# Designing a nanobody against an Acidimicrobiia nucleotidyltransferase

The target is a nucleotidyltransferase from Acidimicrobiia, possibly a single domain of it.

Target sequence: MTRRDSVLREHRDAILAAAAANKATSIALVGSVARGEDTAHSDYDFLANFAEGASLFDHAGLELALEDLLGAEVDVVSRGGLKAKHGGILADAIPL

Starting nanobody, numbered sequentially along the chain: QVQLVESGGGSVQAGGSLRLSCAASGYTFEARIMAWFRQAPGKGDERVAVIKVRRGSTNYADSVKGRFTISQDNAKNTVYLQMNSLKPEDTALYYCASIRLIGGNAKVANWGQGTQVTVSS

Predicted structure:
């Protein structure tokens, strides 16, 4: 099973639950895993929108929850924190 | 049981720098995240910076981005806060906390007692 299939099919509901528990209103798979270009050492990358009132702890908590779920390094980029230099990340996003 | 002890606070003029330390026993076994908070006079607690212990990833409050850096020395079970370009509004009691997941949510497990930082204009 590919890492992309693990996210989109096997763990989709658990990822959505982790997002909700940590005040993320939406979450999308991005990066090399989304493009199918990952290697065995690739991180999972996600793009998330966080609810108003979310804090640094909600962001970090989501990363930790997803790392525990997926057994690999996870990076979550906040939609509200995107800069112009992140333009390519949005083009590859696969919403869950 | 985690014990957290802060040090490195003091008085400095605006534009100056300070480096805070937070020494933790059991840090690598219990904490997933270490954080710095501050409480200014007449204000509530502000979450300043966090670091993921194993991976080293960091996040900052907007008010301190570009000026403050959180870091760790796993060999010493110590987390640091380097504070540069200090402003009078950075005056506060600074304290560290260890954080764990409870039911999928990040919760503070332990608090330090704090170290005072005073920035004069």

All structures and outcomes here are computed by a predictive model, not measured, and real binding may differ.

## The three binding loops

The first variant carries R32K, in the nanobody's CDR1 loop. The starting design, which serves as the baseline, has no reliable modelled position on the target, so no partners can be assigned to Arg32. With R32K in place, the binder is predicted to underperform the baseline. The variant cannot be placed reliably either, leaving no contacts to explain the difference, and Arg32 stays.

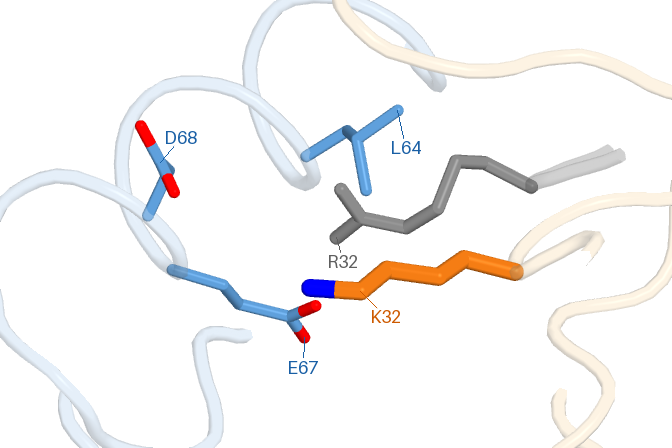
R32K near target Leu64, Glu67 and Asp68, with the old side chain in gray, the new one in orange and the target's residues in blue. These views use one predicted model apiece and draw its polar contacts as dashes; the description keeps to bonds found in a majority of the models.

The change N105S shortens a polar side chain in CDR3, again at a position whose partners are unknown. Predicted binding strength for this variant is higher than for the baseline. The nanobody now adopts a credible pose, with Ser105 resting against target Ala21. Serine may fit beside this helix more easily than asparagine does, although that is hard to judge without an earlier pose for comparison. N105S is carried forward into a new baseline.

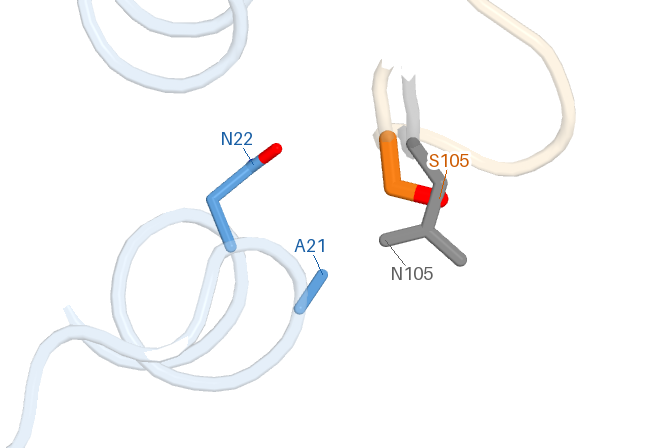
N105S with target Ala21 and Asn22.

In CDR2, R55P replaces an arginine that lies against target Glu67 and Glu73 and forms salt bridges with both. The change appears detrimental to predicted binding. The model can no longer dock the nanobody with confidence. Proline has neither the charge nor the reach to pair with the glutamates, and its ring restricts the backbone, so lost salt bridges and a distorted loop are both plausible causes. The baseline keeps Arg55.

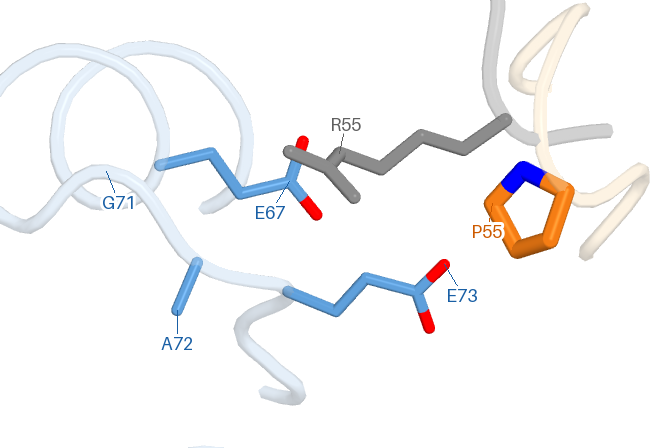
R55P with target Glu67, Gly71, Ala72 and Glu73.

The next variant makes R32K on the baseline that contains Ser105. Here the binder's Arg32 leans on target Leu64 and forms a salt bridge with Asp68. For R32K in this setting, the computed verdict on binding is unfavorable. The pose becomes uncertain even though the positive charge is preserved. Lysine is shorter and ends in an amino group, whereas arginine's flat guanidinium can both lie along a hydrophobic surface and hydrogen-bond to a carboxylate. That dual role may be why the two are not interchangeable here, and the change is dropped.

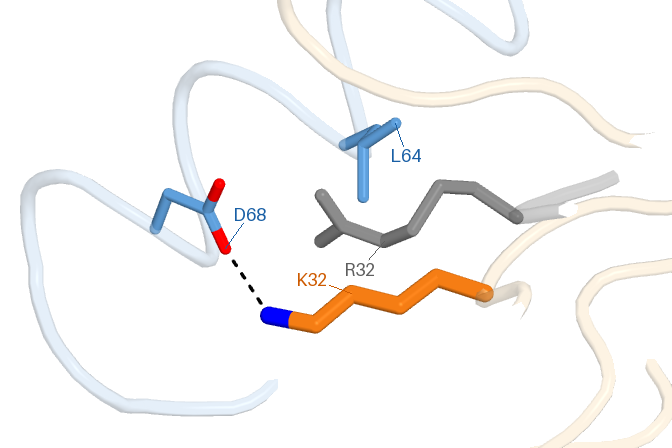
R32K with target Leu64 and Asp68.

## The contacts around target Ala21, Leu64 and Phe57

S105V puts a branched, nonpolar side chain in place of the binder serine that rests on target Ala21. With this change, the modelled complex stays about as strong as before. Val105 only grazes target Ala21 and Asn22, and elsewhere the binder's Arg47 loses a hydrogen bond to target Ser55. The added hydrophobic surface seems to find little to bury itself against, and the baseline retains serine.

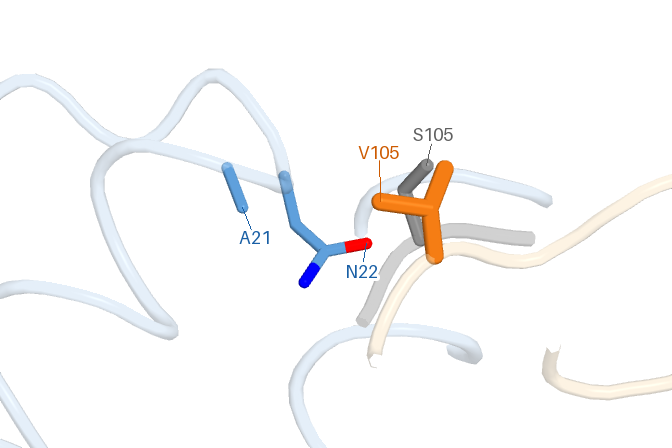
S105V with target Ala21 and Asn22.

R32Y substitutes an aromatic ring for the arginine that contacts target Leu64 and pairs with Asp68. The variant is predicted to bind the target far less strongly than the baseline. No dependable pose emerges. Tyrosine could in principle cover a leucine, but it cannot form the salt bridge, and its rigid ring may be hard to accommodate where a flexible chain lay. Arg32 remains.

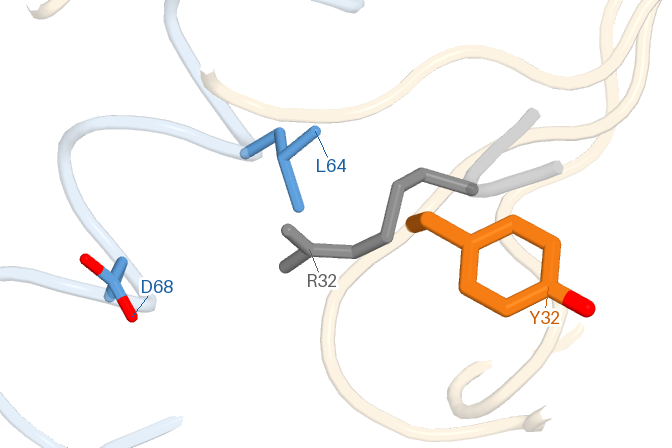
R32Y with target Leu64 and Asp68.

A106Y enlarges a CDR3 alanine whose methyl group sits against target Phe57. With A106Y in place, the binder is expected to fall far short of the baseline. Its placement on the target becomes unreliable. Although aromatic rings often pack well together, the space beside Phe57 may not take a long, rigid side chain with a polar tip. The change is not kept.

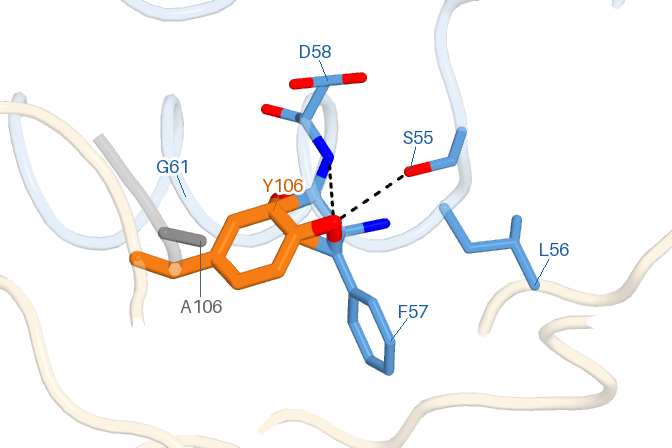
A106Y with target Ser55, Leu56, Phe57, Asp58 and Gly61.

N59Q adds a methylene group to a CDR2 asparagine that makes only glancing contact with target Leu56 and His59. Computed binding strength for this variant is about level with the baseline. The longer Gln59 settles against target His59 and hydrogen-bonds to Glu63, while the binder's Arg55 gains a salt bridge with target Asp43. New contacts do not guarantee a gain, perhaps because polar groups must give up favorable interactions with water to make them. Asn59 stays in the baseline.

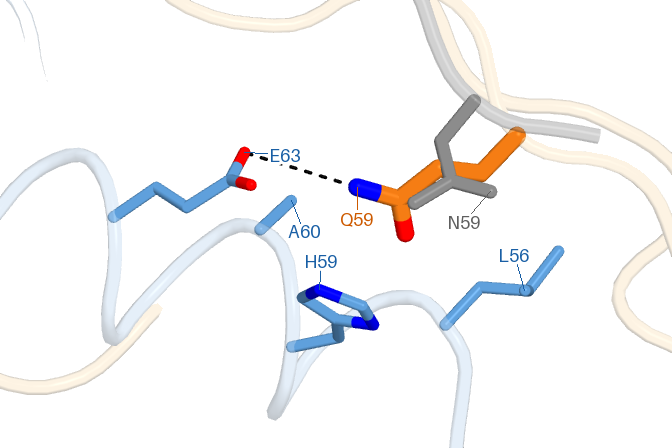
N59Q with target Leu56, His59, Ala60 and Glu63.

S105G removes the binder side chain that touches target Ala21. The change appears inconsequential for predicted binding. Gly105 just brushes target Ala21 and Asn22. Since glycine and valine both do about as well as serine, the earlier benefit of N105S probably owes more to removing asparagine than to any special property of the serine hydroxyl. The baseline is unchanged.

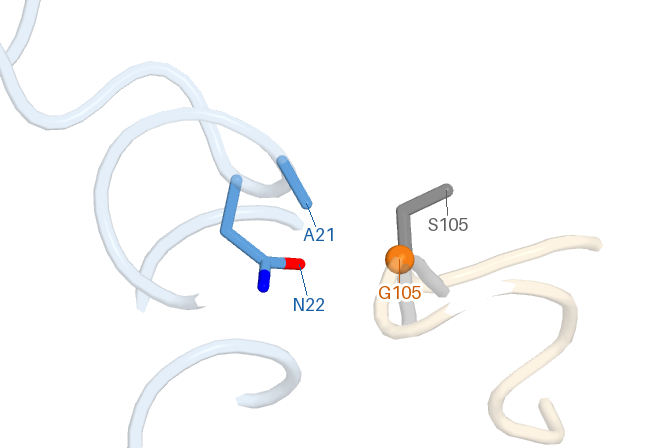
S105G with target Ala21 and Asn22.

R32E reverses the charge of the binder residue that lies on target Leu64 and bridges to Asp68. For this change, the predicted verdict on binding is unfavorable. The model again fails to settle on a pose. A glutamate here would face the like charge of Asp68, but repulsion is unlikely to be the whole explanation, because positive lysine and neutral tyrosine also fare poorly. The common factor is the loss of arginine, which the baseline keeps.

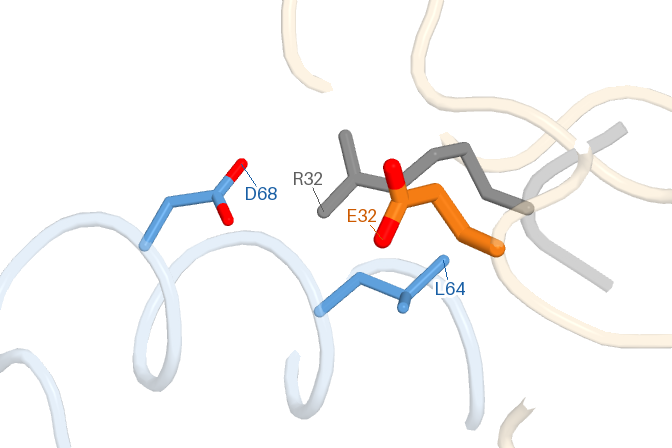
R32E with target Leu64 and Asp68.

## The hydrophobic center of the interface

I99L exchanges a CDR3 isoleucine, packed against target Phe57, for its isomer leucine. Owing to I99L, the modelled complex strengthens greatly. Leu99 still contacts Phe57, and the visible differences lie elsewhere. The binder's Arg55 gains salt bridges with target Asp43 and Asp75, its Arg47 loses the hydrogen bond to target Ser55, and its Ala106 eases away from Phe57.

Leucine branches one carbon farther from the backbone than isoleucine, so it presents the same bulk in a different shape. That shape may let the whole nanobody seat itself better, although the contacts alone do not account for so large an effect. I99L joins N105S in the baseline.

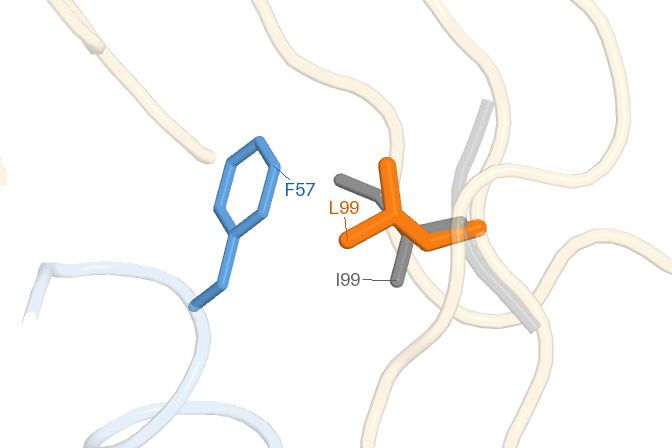
I99L with target Phe57.

The next variant combines R32F and L99W. In the baseline, the binder's Arg32 contacts target Leu64 and Asp68, and its Leu99 lies against Phe57. The variant is computed to bind much less strongly than the baseline. It has no trustworthy pose. Phenylalanine gives up the salt bridge, as tyrosine did, and tryptophan may crowd the space next to Phe57. Because the changes come together, the loss cannot be assigned to either one, and neither is retained.

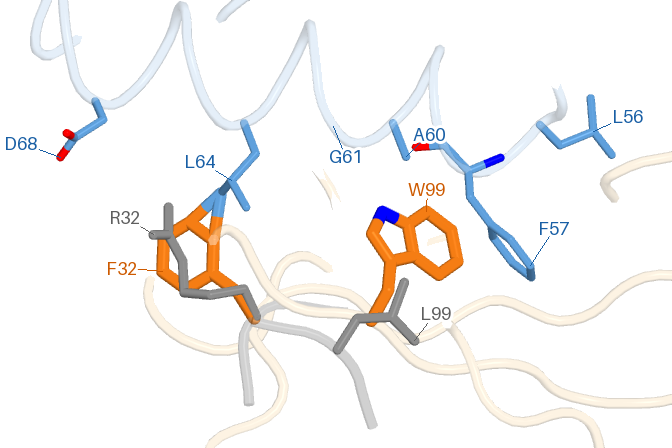
R32F and L99W with target Leu56, Phe57, Ala60, Gly61, Leu64 and Asp68.

I33H introduces a polar ring in CDR1, where the binder's isoleucine covers target Ala60 and Leu64. With I33H in place, the binder is predicted to trail the baseline. His33 keeps both contacts and adds a hydrogen bond to target Glu63, but the surrounding charged residues change partners. The binder's Arg32 switches from Asp68 to Glu67, and its Arg55 loses Glu67. Its Lys52 leaves Glu63 for Glu73 and the backbone of target Val74.

The new hydrogen bond thus seems to come at the cost of a better arrangement of salt bridges, and histidine may also suit the nonpolar patch less well. Ile33 stays.

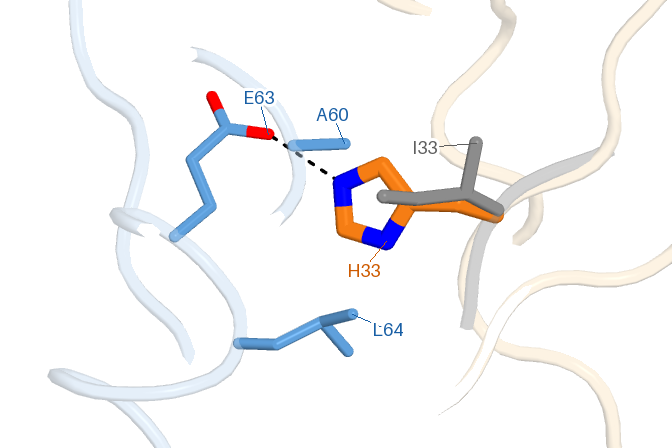
I33H with target Ala60, Glu63 and Leu64, with the old binder laid onto the new pose.

V50H and S105A are made together. The binder's Val50, in CDR2, nestles against target Leu56 and Phe57, while Ser105 in the present baseline only skims Ala21 and Asn22. Predicted binding strength for the pair is lower than for the baseline. His50 no longer packs against Leu56 or Phe57 and makes only faint contact with Ala60. The binder's Ala35 and Arg47 also lose their packing on Phe57, and Arg55 loses its salt bridge with target Asp43.

Ala105 keeps the same light contacts as serine. Given that this position tolerated valine and glycine, disruption of the hydrophobic cluster by histidine is the likelier cause, though V50H is not tested alone. Both changes are dropped.

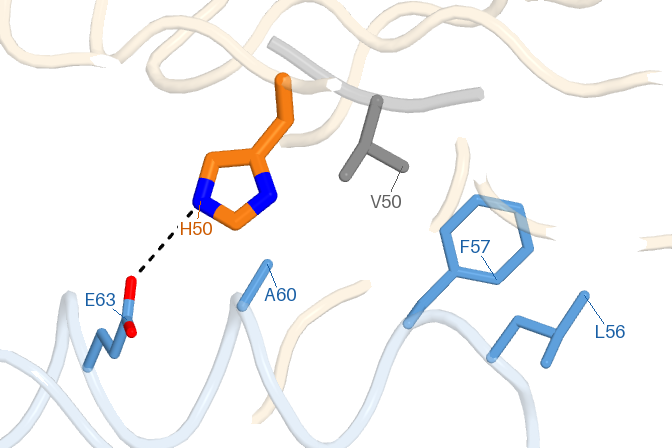
V50H with target Leu56, Phe57, Ala60 and Glu63.

## The CDR3 and CDR2 flanks

G104F and A106L add hydrophobic bulk on either side of the binder's Ser105. In the baseline, Gly104 makes a backbone hydrogen bond to target Asn22, and Ala106 lies only loosely against Asn22, Phe57 and Gly61. Together, the changes appear beneficial to predicted binding. Phe104 preserves the backbone hydrogen bond and packs against target Ala17, Ala18, Ala65 and Leu69, while Leu106 contacts Phe57, Ala60 and Gly61. Elsewhere in the binder, Ser105 gains a hydrogen bond to the backbone of target Ala21, Lys52 packs against Glu63, and Leu101 loses contact with Gly61.

Alanines and glycines leave shallow hollows on a helical surface, and the larger side chains plausibly fill them. Leucine may fit at position 106 where tyrosine did not because it is shorter and more adaptable, although the surrounding sequence also differs. Neither change can be credited separately, and both enter the baseline.

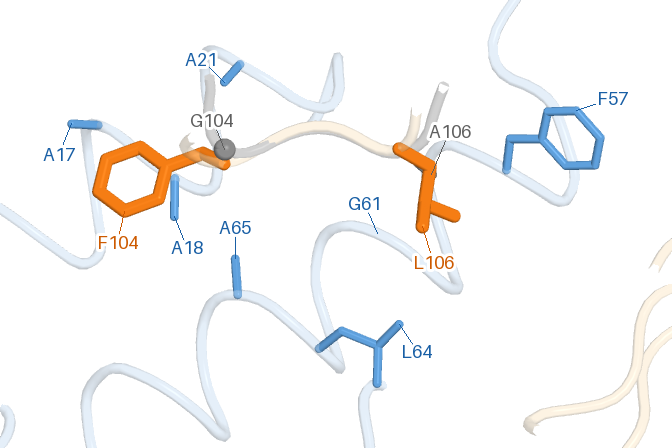
G104F and A106L with target Ala17, Ala18, Ala21, Phe57, Gly61, Leu64 and Ala65.

R54K alters a CDR2 arginine that has no persistent contact with the target. For R54K, the computed verdict on binding is neutral. Lys54 likewise finds no steady partner. The same substitution was costly at position 32, which suggests that how conservative a change is depends on what the side chain does at the interface. The baseline keeps Arg54.

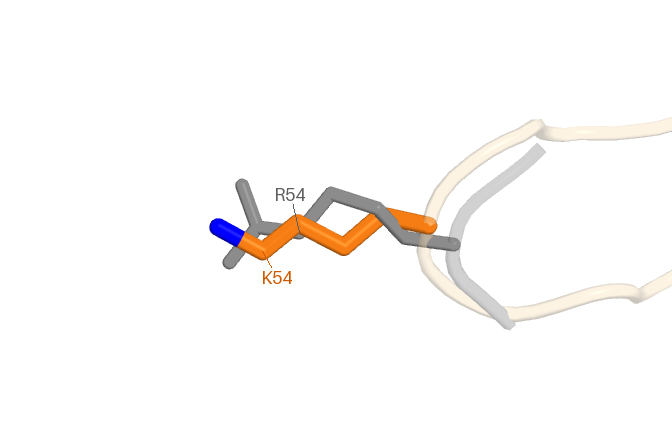
R54K, with no target residue close enough to be drawn.

## The resulting complex

The best design carries I99L, G104F, N105S and A106L, all in CDR3. It is predicted to bind far better than the starting nanobody, and its modelled interface is moderately confident.

Final sequence: QVQLVESGGGSVQAGGSLRLSCAASGYTFEARIMAWFRQAPGKGDERVAVIKVRRGSTNYADSVKGRFTISQDNAKNTVYLQMNSLKPEDTALYYCASLRLIGFSLKVANWGQGTQVTVSS

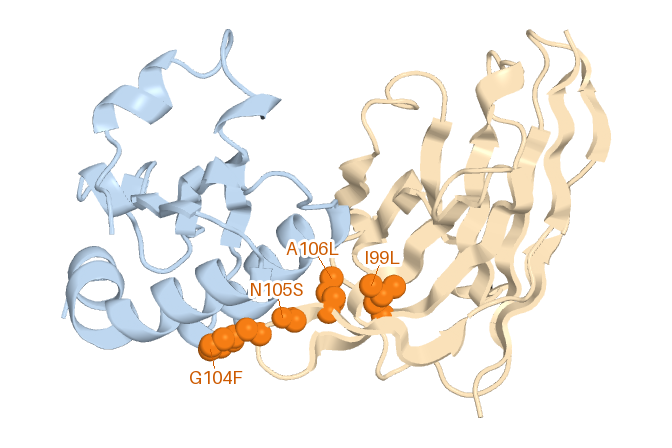
The whole final complex, with the target in pale blue, the binder in pale orange and the side chains that differ from the start as orange spheres.

## What this target wants from a binder

The predictions favor a close-fitting hydrophobic center around target Phe57, enclosed by the binder's Ala35, Phe37, Arg47, Val50, Leu99 and Leu106. Shape matters here, with leucine strongly preferred to isoleucine at position 99. Nearby, binder Ile33 and Leu101 cover target Leu64. Phe104, supported only as a pair with Leu106, extends the nonpolar contact to target Ala17, Ala18, Ala65 and Leu69.

The models also favor long, positive side chains facing the target's acidic residues. Binder Arg32 pairs with Asp68, Lys52 with Glu63 and Glu67, and Arg55 with Glu67, Glu73 and Asp75. Positions 54 and 59 tolerate the similar residues tried, and position 105 accepts serine, glycine or valine, with serine preferred to asparagine.

The predictions argue against replacing Arg32, even with lysine, and against proline at 55, tyrosine at 106 and histidine at 33. Histidine at 50 and tryptophan at 99 are also suspect, though each appears only alongside another change. Overall, the models favor well-fitted nonpolar packing and preserved salt bridges over extra hydrogen bonds from new polar side chains.